The target was heat shock protein 15 from Cellvibrionales: MDKVRIDKWLWAARFYKTRALAKVAVESGKIKLEGKKIKPSRQIEINDTLLIRMNFDDFIIEIKALAERRVSAARAKLLYEETPESLRQRGVERAKRQLAQSIARPTRRPNKKQRRLIHKFLES

The starting binder was a nanobody, numbered sequentially along its chain: QVQLQESGGGLVQPGGSLRLSCAASGSTSGISSMGWYRQAPGKQRELVAAISRGGITNYADSVKGRFTISRDNAKNTVYLQMNSLKPEDTAVYYCTADNTVSGVEYWGQGTQVTVSS

A model of the two together, with the target as the first chain:
């Protein structure tokens, strides 16, 4: 009754431009429900936790409203709430990427030690 | 269906405050979120604030810290407290409600807010 397919919800919430793209993302393992890979037809409900892998970031969100029709960008933000841990982790990863870009474009090339540091930093 | 009744608009001096109210009536059980948009002459309609049934809010950057949206679910009523009003807040303010399952959006007729010396 109060359930929606995950591929439809991802599209409705504007994570993907089309249902087909949302379906592909789920099938390719970019979406986890409560930590598990799932099928695009899997039904979700309010308070389920999703991990959504997009480009360079992993978003961990809690579903707060169901949707079966695509909503406006402003309203889409009301359908879910990113967890505090997810926000913190993305901030850390963004800082790591900015630091790595800064090191990778110095006035001189990084030596072996600096490259090992960059690699270690990006992996954490 | 759903009817939205707005109140609270008017003329106010810069730095003043107004409180907008919007009551929803009719088939309200399916309403997911309520909110306010505004449109100044010659400009596109823009979000001011929106609130979900569970209290999750979204504010336009231009009103953050000055406006507060709240909702009384039992009365199906949304409020917008507007403080520290500026001339650029002058616009017609529209109450909205939506049902994210059916995709239906409801809009009020709008209420004028004018901030002028």
């Amino acid at each position: 009754m109060d359930k929606v397919r995950i591929d439809k919800w991802l599209w409705a919430a504007r994570f993907y431009k089309t249902r087909a793209l949302a379906k592909v993302a789920v099938e390719s393992g970019k979406i986890k429900l409560e930590g598990k890979k799932i099928k695009p037809s899997r039904q979700i409900e309010i308070n389920d936790t999703l991990l959504i892998r997009m480009n360079f970031d992993d978003f961990i969100i809690e579903i707060k409203a169901l949707a079966e029709r695509r909503v406006s960008a402003a309203r889409a933000k009301l359908l879910y709430e990113e967890t505090p841990e997810s926000l913190r982790q993305r901030g850390v990863e963004r800082a790591k990427r900015q630091l790595a870009q800064s090191i990778a474009r110095p006035t001189r090339r990084p030596n072996k030690k600096q490259r090992r540091l960059i690699h270690k930093f990006l992996e954490s | 269906q759903v009817q939205l009744q707005e109140s609270g608009g008017g003329l106010v001096q810069p730095g003043g405050s107004l409180r907008l109210s919007c009551a929803a009536s009719g088939s309200t059980s399916g309403i997911s979120s309520m909110g306010w948009y505004r449109q100044a002459p010659g400009k596109q309609r823009e979000l001011v604030a929106a609130i979900s049934r569970g209290g999750i809010t979204n504010y336009a950057d231009s009103v953050k810290g000055r406006f507060t949206i709240s909702r009384d679910n039992a009365k199906n009523t949304v409020y917008l407290q507007m403080n520290s009003l500026k001339p650029e807040d002058t616009a017609v303010y529209y109450c909205t409600a939506d049902n994210t399952v059916s995709g239906v959006e409801y809009w009020g007729q709008g209420t004028q807010v004018t901030v002028s010396s």

All structures and effects on binding were computed, and none was measured.

The first variant carried Gly30Arg in the binder's CDR1 loop, where glycine had no steady contact with the target. Predicted binding was reduced. The model could not place this variant reliably, so no contact explained the loss, and the starting nanobody remained the current lead.

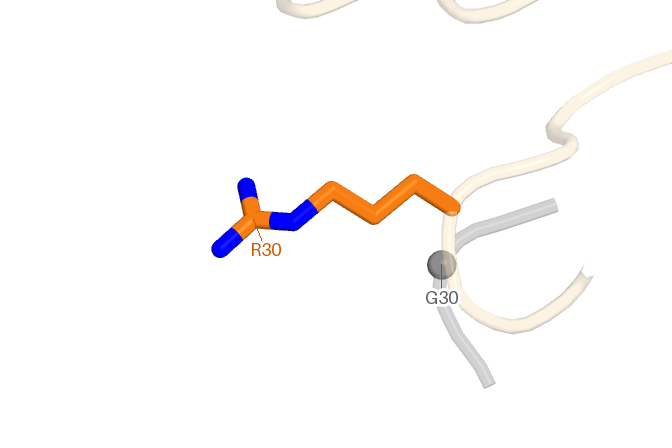
Gly30Arg is shown with the old residue in gray and the new in orange; target residues, blue in close-ups, are too distant to appear here. The close-ups each come from a single predicted structure, whose polar contacts are dashed; only those that persist from model to model count as bonds in the text.

Next came Ser33Thr, Gly35Asp and Thr57Ile together. Ser33 had hydrogen-bonded to target Arg75 through both backbone and side chain, while Gly35 grazed that arginine and Thr57 grazed target Leu78. The combination scored far below the current lead and gave no dependable complex. An aspartate near an arginine might sound attractive, but larger residues at 33 and 35 may have crowded the site.

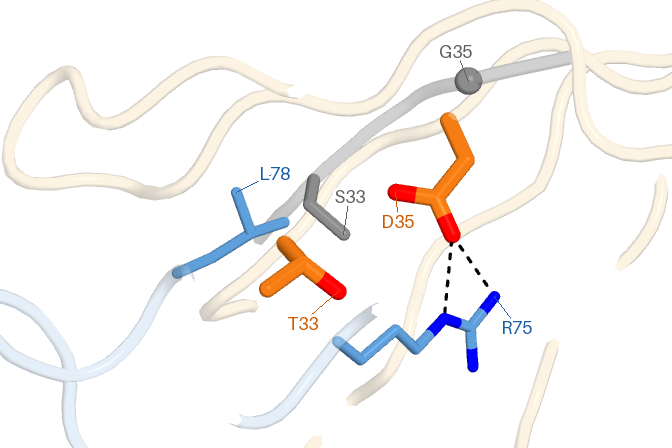
Ser33Thr and Gly35Asp are shown with target Arg75 and Leu78.

Ser33Leu replaced the same partner of target Arg75, this time alongside Ser102Asp in CDR3, where serine had brushed target Arg69. The pair was predicted to diminish binding sharply, and its placement was uncertain. Leucine is bulkier than serine and has no hydroxyl to offer the arginine, a plausible cause, although the aspartate may have contributed.

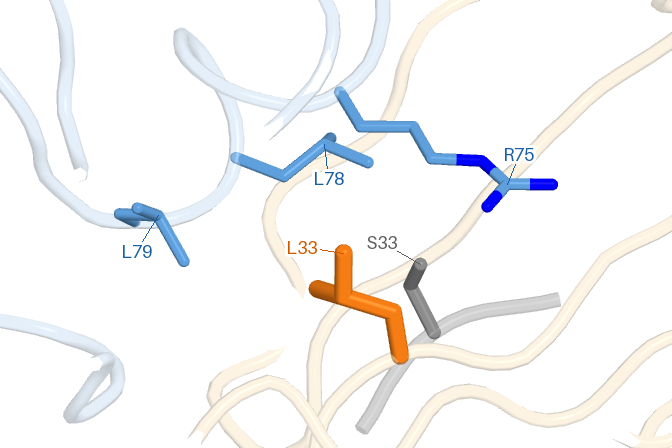
Ser33Leu is shown with target Arg75, Leu78 and Leu79.

Another variant joined Thr57Ala to Thr100Asn. Thr57 had only skimmed target Leu78, but Thr100 was well connected: it lay against target Ala67, Val71 and Leu79, hydrogen-bonded to the backbone of Leu66, and paired its own backbone with those of Glu68 and Arg69. The change was computed to be unfavorable. No clear pose emerged, though the more polar asparagine might have suited those nonpolar neighbors poorly.

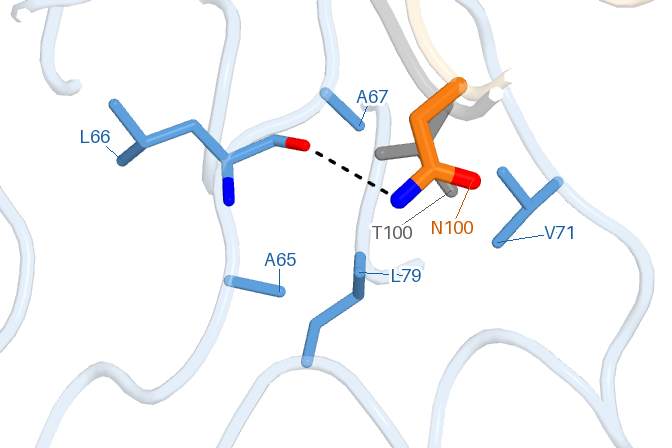
Thr100Asn appears among target Ala65, Leu66, Ala67, Val71 and Leu79.

Ser32Asn, Thr100Pro and Val101Phe were then tried together. Ser32 had no regular partner, Thr100 held the target's loop around Glu68, and Val101 rested on Glu68 itself. Predicted binding was improved, and this became the current lead. In a shifted pose, Pro100 kept the contact with target Ala67 and the backbone hydrogen bonding to that loop. Phe101 reached target Leu66 as well as Glu68, while Asn32 lightly touched target Ala65, Leu78 and Leu79. Proline may have stiffened CDR3 while the aromatic ring covered more nonpolar surface, but no single mutation could be credited.

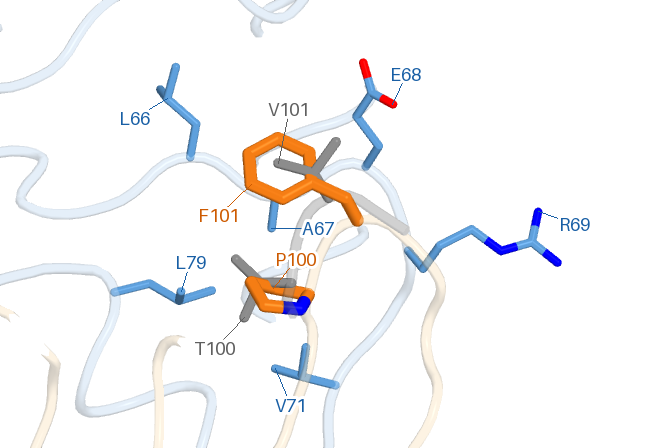
Thr100Pro and Val101Phe are shown with target Leu66 through Arg69, Val71 and Leu79.

On that background, Ser33Trp and Ile51Trp replaced a serine lying against target Arg75 and an isoleucine at the fringe of target Leu78. By the model, this variant was much less likely to bind. It found no convincing position, perhaps because two large indole rings kept the surfaces from meeting.

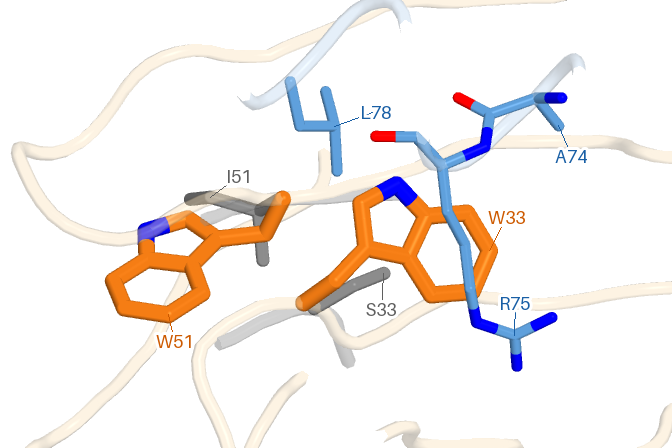
Ser33Trp and Ile51Trp are laid onto the earlier pose, beside target Ala74, Arg75 and Leu78.

Pro100Arg stood alone, exchanging the proline that touched target Ala67 and the backbone of Glu68 and Arg69. Predicted binding fell steeply. With no trustworthy structure to inspect, one inference was that a long, charged side chain fitted badly where compact threonine and proline had sat.

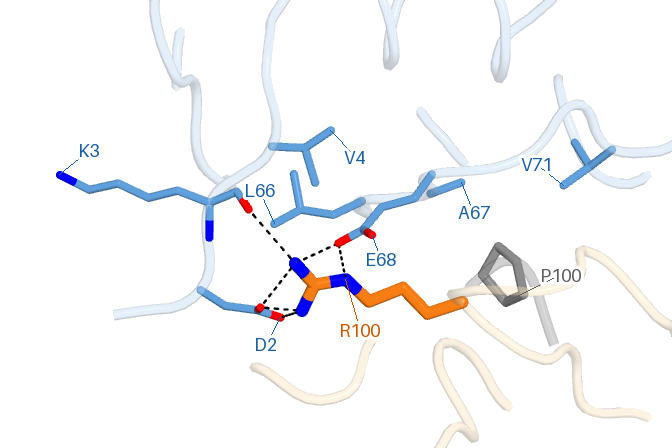
Pro100Arg is shown with target residues including Asp2, Lys3, Leu66, Ala67 and Glu68.

Gly30Arg was then made in the current lead, whose Gly30 still lacked a steady partner. It was predicted to boost binding and was carried forward. The pose shifted, and Arg30 formed a salt bridge with target Asp2. The same mutation had been unfavorable in the starting nanobody, so the intervening changes at 32, 100 and 101 had probably brought that acid within reach. The worth of a charge depended on the design around it.

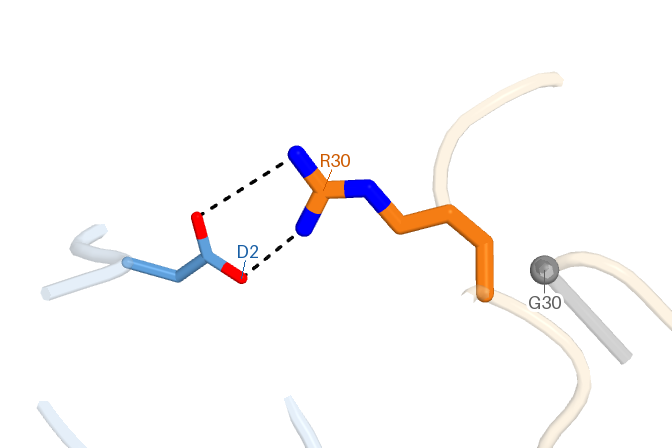
Gly30Arg is shown with target Asp2.

Thr57Ile was tested by itself, at the CDR2 position that just reached target Leu78. Predicted binding was essentially unchanged, and the mutation was not kept. Isoleucine touched Leu78 as faintly as threonine had, suggesting that little of its extra nonpolar surface was buried.

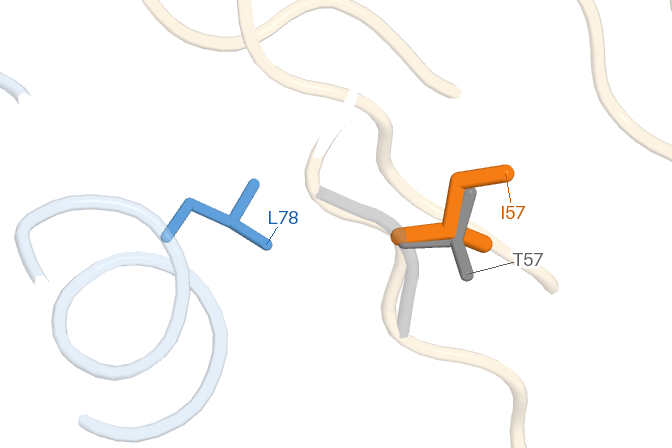
Thr57Ile appears beside target Leu78.

With Pro100Met, the proline against target Ala67, Glu68 and Arg69 gave way to a flexible, nonpolar residue. This variant scored below the current lead. Met100 settled against target Leu78 and Leu79 instead, without the backbone hydrogen bonds, and binder Ser33 lost its hydrogen bond to target Arg75. Binder Asn58 gained contact with target Lys77, and Phe101 with target Lys3 and Ala67, but the added packing apparently did not repay the lost bonds.

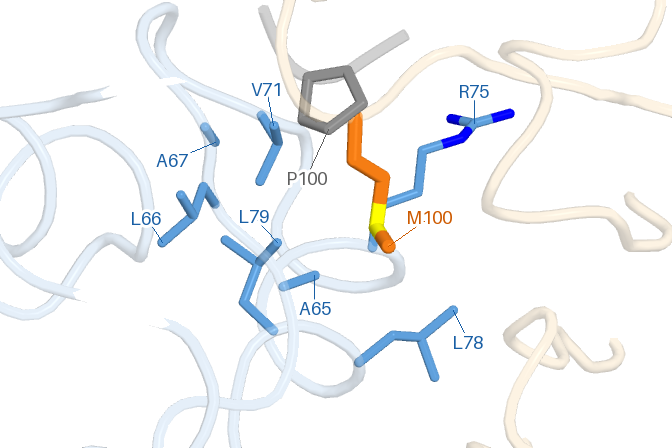
Pro100Met is shown with target residues including Ala67, Arg75, Leu78 and Leu79.

Ser33Tyr and Asp98Trp changed two neighbors of target Arg75, the serine that hydrogen-bonded to it and the aspartate that lay against it. The pair was computed to be strongly unfavorable, and the model settled on no pose. Two aromatic rings probably left the arginine too little room, and a complementary negative charge was gone as well.

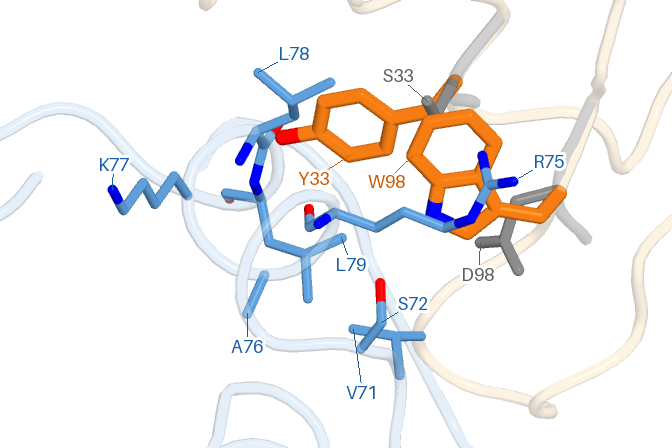
Ser33Tyr and Asp98Trp are laid onto the earlier pose, near target Val71, Ser72 and Arg75 through Leu79.

Three CDR3 mutations followed: Pro100Thr, Phe101Pro and Gly103Pro. Pro100 had held the target's Ala67 to Arg69 stretch, Phe101 had covered target Leu66 and Glu68, and Gly103 had grazed target Arg69. Predicted binding was greatly reduced. The nanobody adopted a different pose, with Thr100 against target Phe59 and hydrogen-bonded to Tyr80, Pro101 on target Phe15, and Pro103 on target Met54. The new prolines may have bent CDR3 out of the shape that matched its original site.

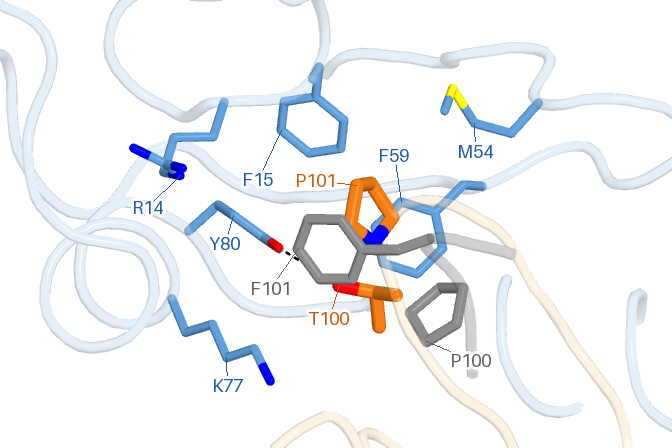
Pro100Thr and Phe101Pro are shown with the old binder laid onto the new pose, near target Phe15, Met54, Phe59 and Tyr80.

Gly103Asp altered only the glycine at the edge of target Arg69. The model judged this variant far less likely to bind and could not position it with confidence. Although the charges were complementary, the loop may have needed glycine's small size or backbone freedom.

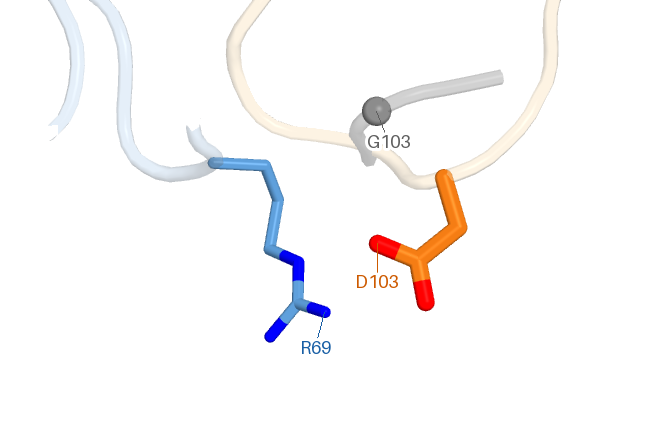
Gly103Asp is laid onto the earlier pose, beside target Arg69.

In CDR2, Ala50Val was combined with Thr57Ile, both at positions in faint contact with target Leu78. The variant scored above the current lead and replaced it. Val50 now packed against Leu78, Ile57 remained peripheral, and binder Ser33 added packing against target Arg75. Since Thr57Ile alone had made no clear difference, valine was the likelier source of the gain, presumably by filling a small gap beside the leucine.

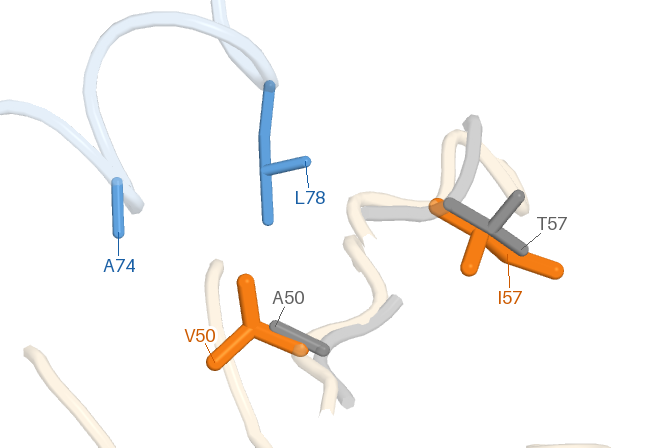
Ala50Val and Thr57Ile are shown with target Ala74 and Leu78.

Glu105Arg reversed the charge of a CDR3 residue that, in the current lead, lay against target Arg75 and formed a salt bridge with it. The mutation was predicted to diminish binding severely. No reliable complex remained, consistent with trading an attraction for repulsion between two arginines.

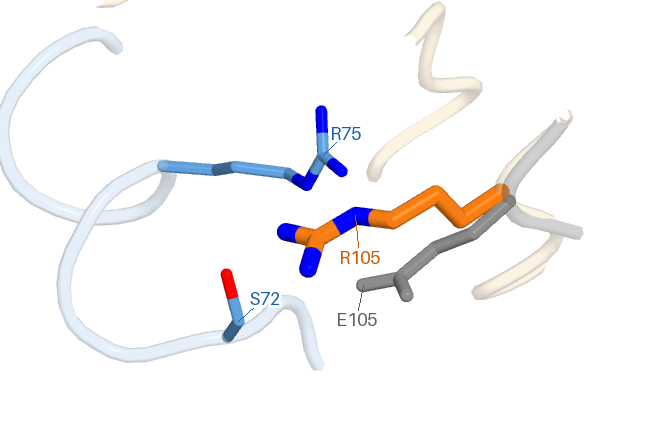
Glu105Arg is laid onto the earlier pose, near target Ser72 and Arg75.

Ser33Leu returned, now with Ser102Lys. Ser33 had both packed against and hydrogen-bonded to target Arg75, whereas Ser102 only brushed target Arg69. This pair scored far below the current lead, with no credible pose. Leu33 had now fared badly beside either charge at 102, which pointed toward the leucine without isolating it.

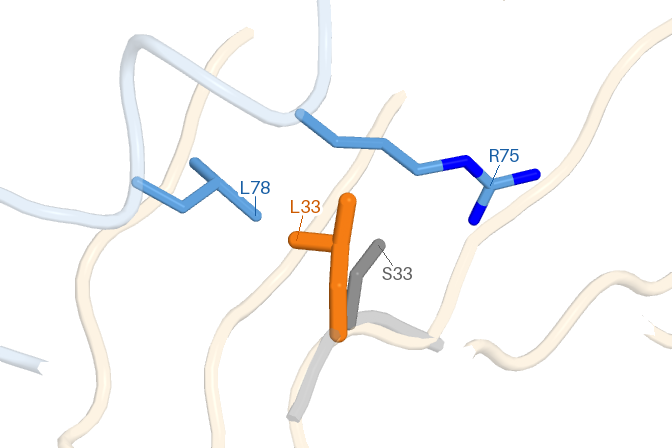
Ser33Leu is laid onto the earlier pose, beside target Arg75 and Leu78.

Pro100Thr, Phe101Tyr and Gly103Tyr revisited the CDR3 residues lining target Leu66 through Arg69, the first two closely and the glycine loosely. Together they were computed to be highly unfavorable, and the binding geometry was unresolved. Threonine had been accommodated at 100 in the starting nanobody, so suspicion fell more on the tyrosines, especially the one replacing glycine.

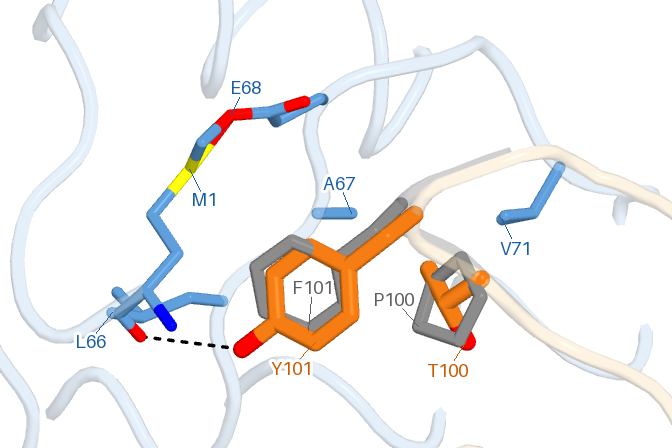
Phe101Tyr and Pro100Thr are shown with target Met1, Leu66, Ala67, Glu68 and Val71.

The best design overall carried Gly30Arg, Ser32Asn, Ala50Val, Thr57Ile, Thr100Pro and Val101Phe. Its interface was modelled with confidence, and its predicted binding was far better than that of the starting nanobody.

Its sequence was: QVQLQESGGGLVQPGGSLRLSCAASGSTSRINSMGWYRQAPGKQRELVAVISRGGIINYADSVKGRFTISRDNAKNTVYLQMNSLKPEDTAVYYCTADNPFSGVEYWGQGTQVTVSS

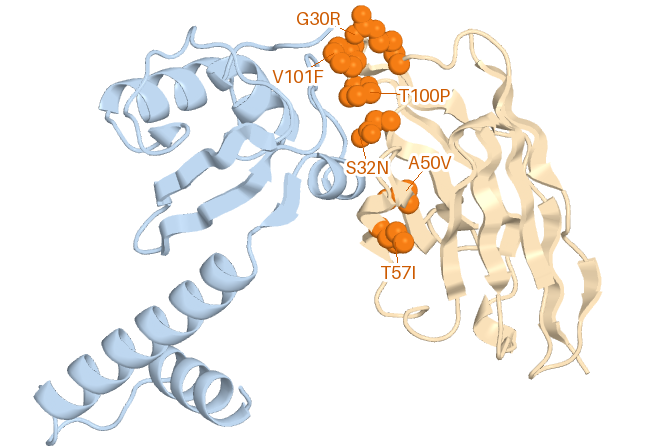
The whole final complex is shown with the target pale blue, the binder pale orange, and side chains that differ from the start as orange spheres.

So what did this target want from a binder? The predictions favored a snug, polar setting for target Arg75, with hydrogen bonds from the small hydroxyl-bearing binder residues Ser33 and Thr96, Asp98 alongside, and a salt bridge from Glu105. Target Leu78 was best served by modest, mostly nonpolar packing from binder Val50, Ser52 and Ile56. Nearby, binder Leu47 covered target Ala74 while Asn58 hydrogen-bonded to its backbone.

Along target Leu66 to Arg69, the model preferred a compact residue at binder position 100 that preserved backbone pairing, best seen as proline with phenylalanine at 101 and glycine kept at 103. Arginine at 30 helped only after other changes, and its salt bridge to target Asp2 was not among the final design's main contacts. The predictions argued against bulk or positive charge around target Arg75, long side chains at binder position 100, and replacing binder Gly103.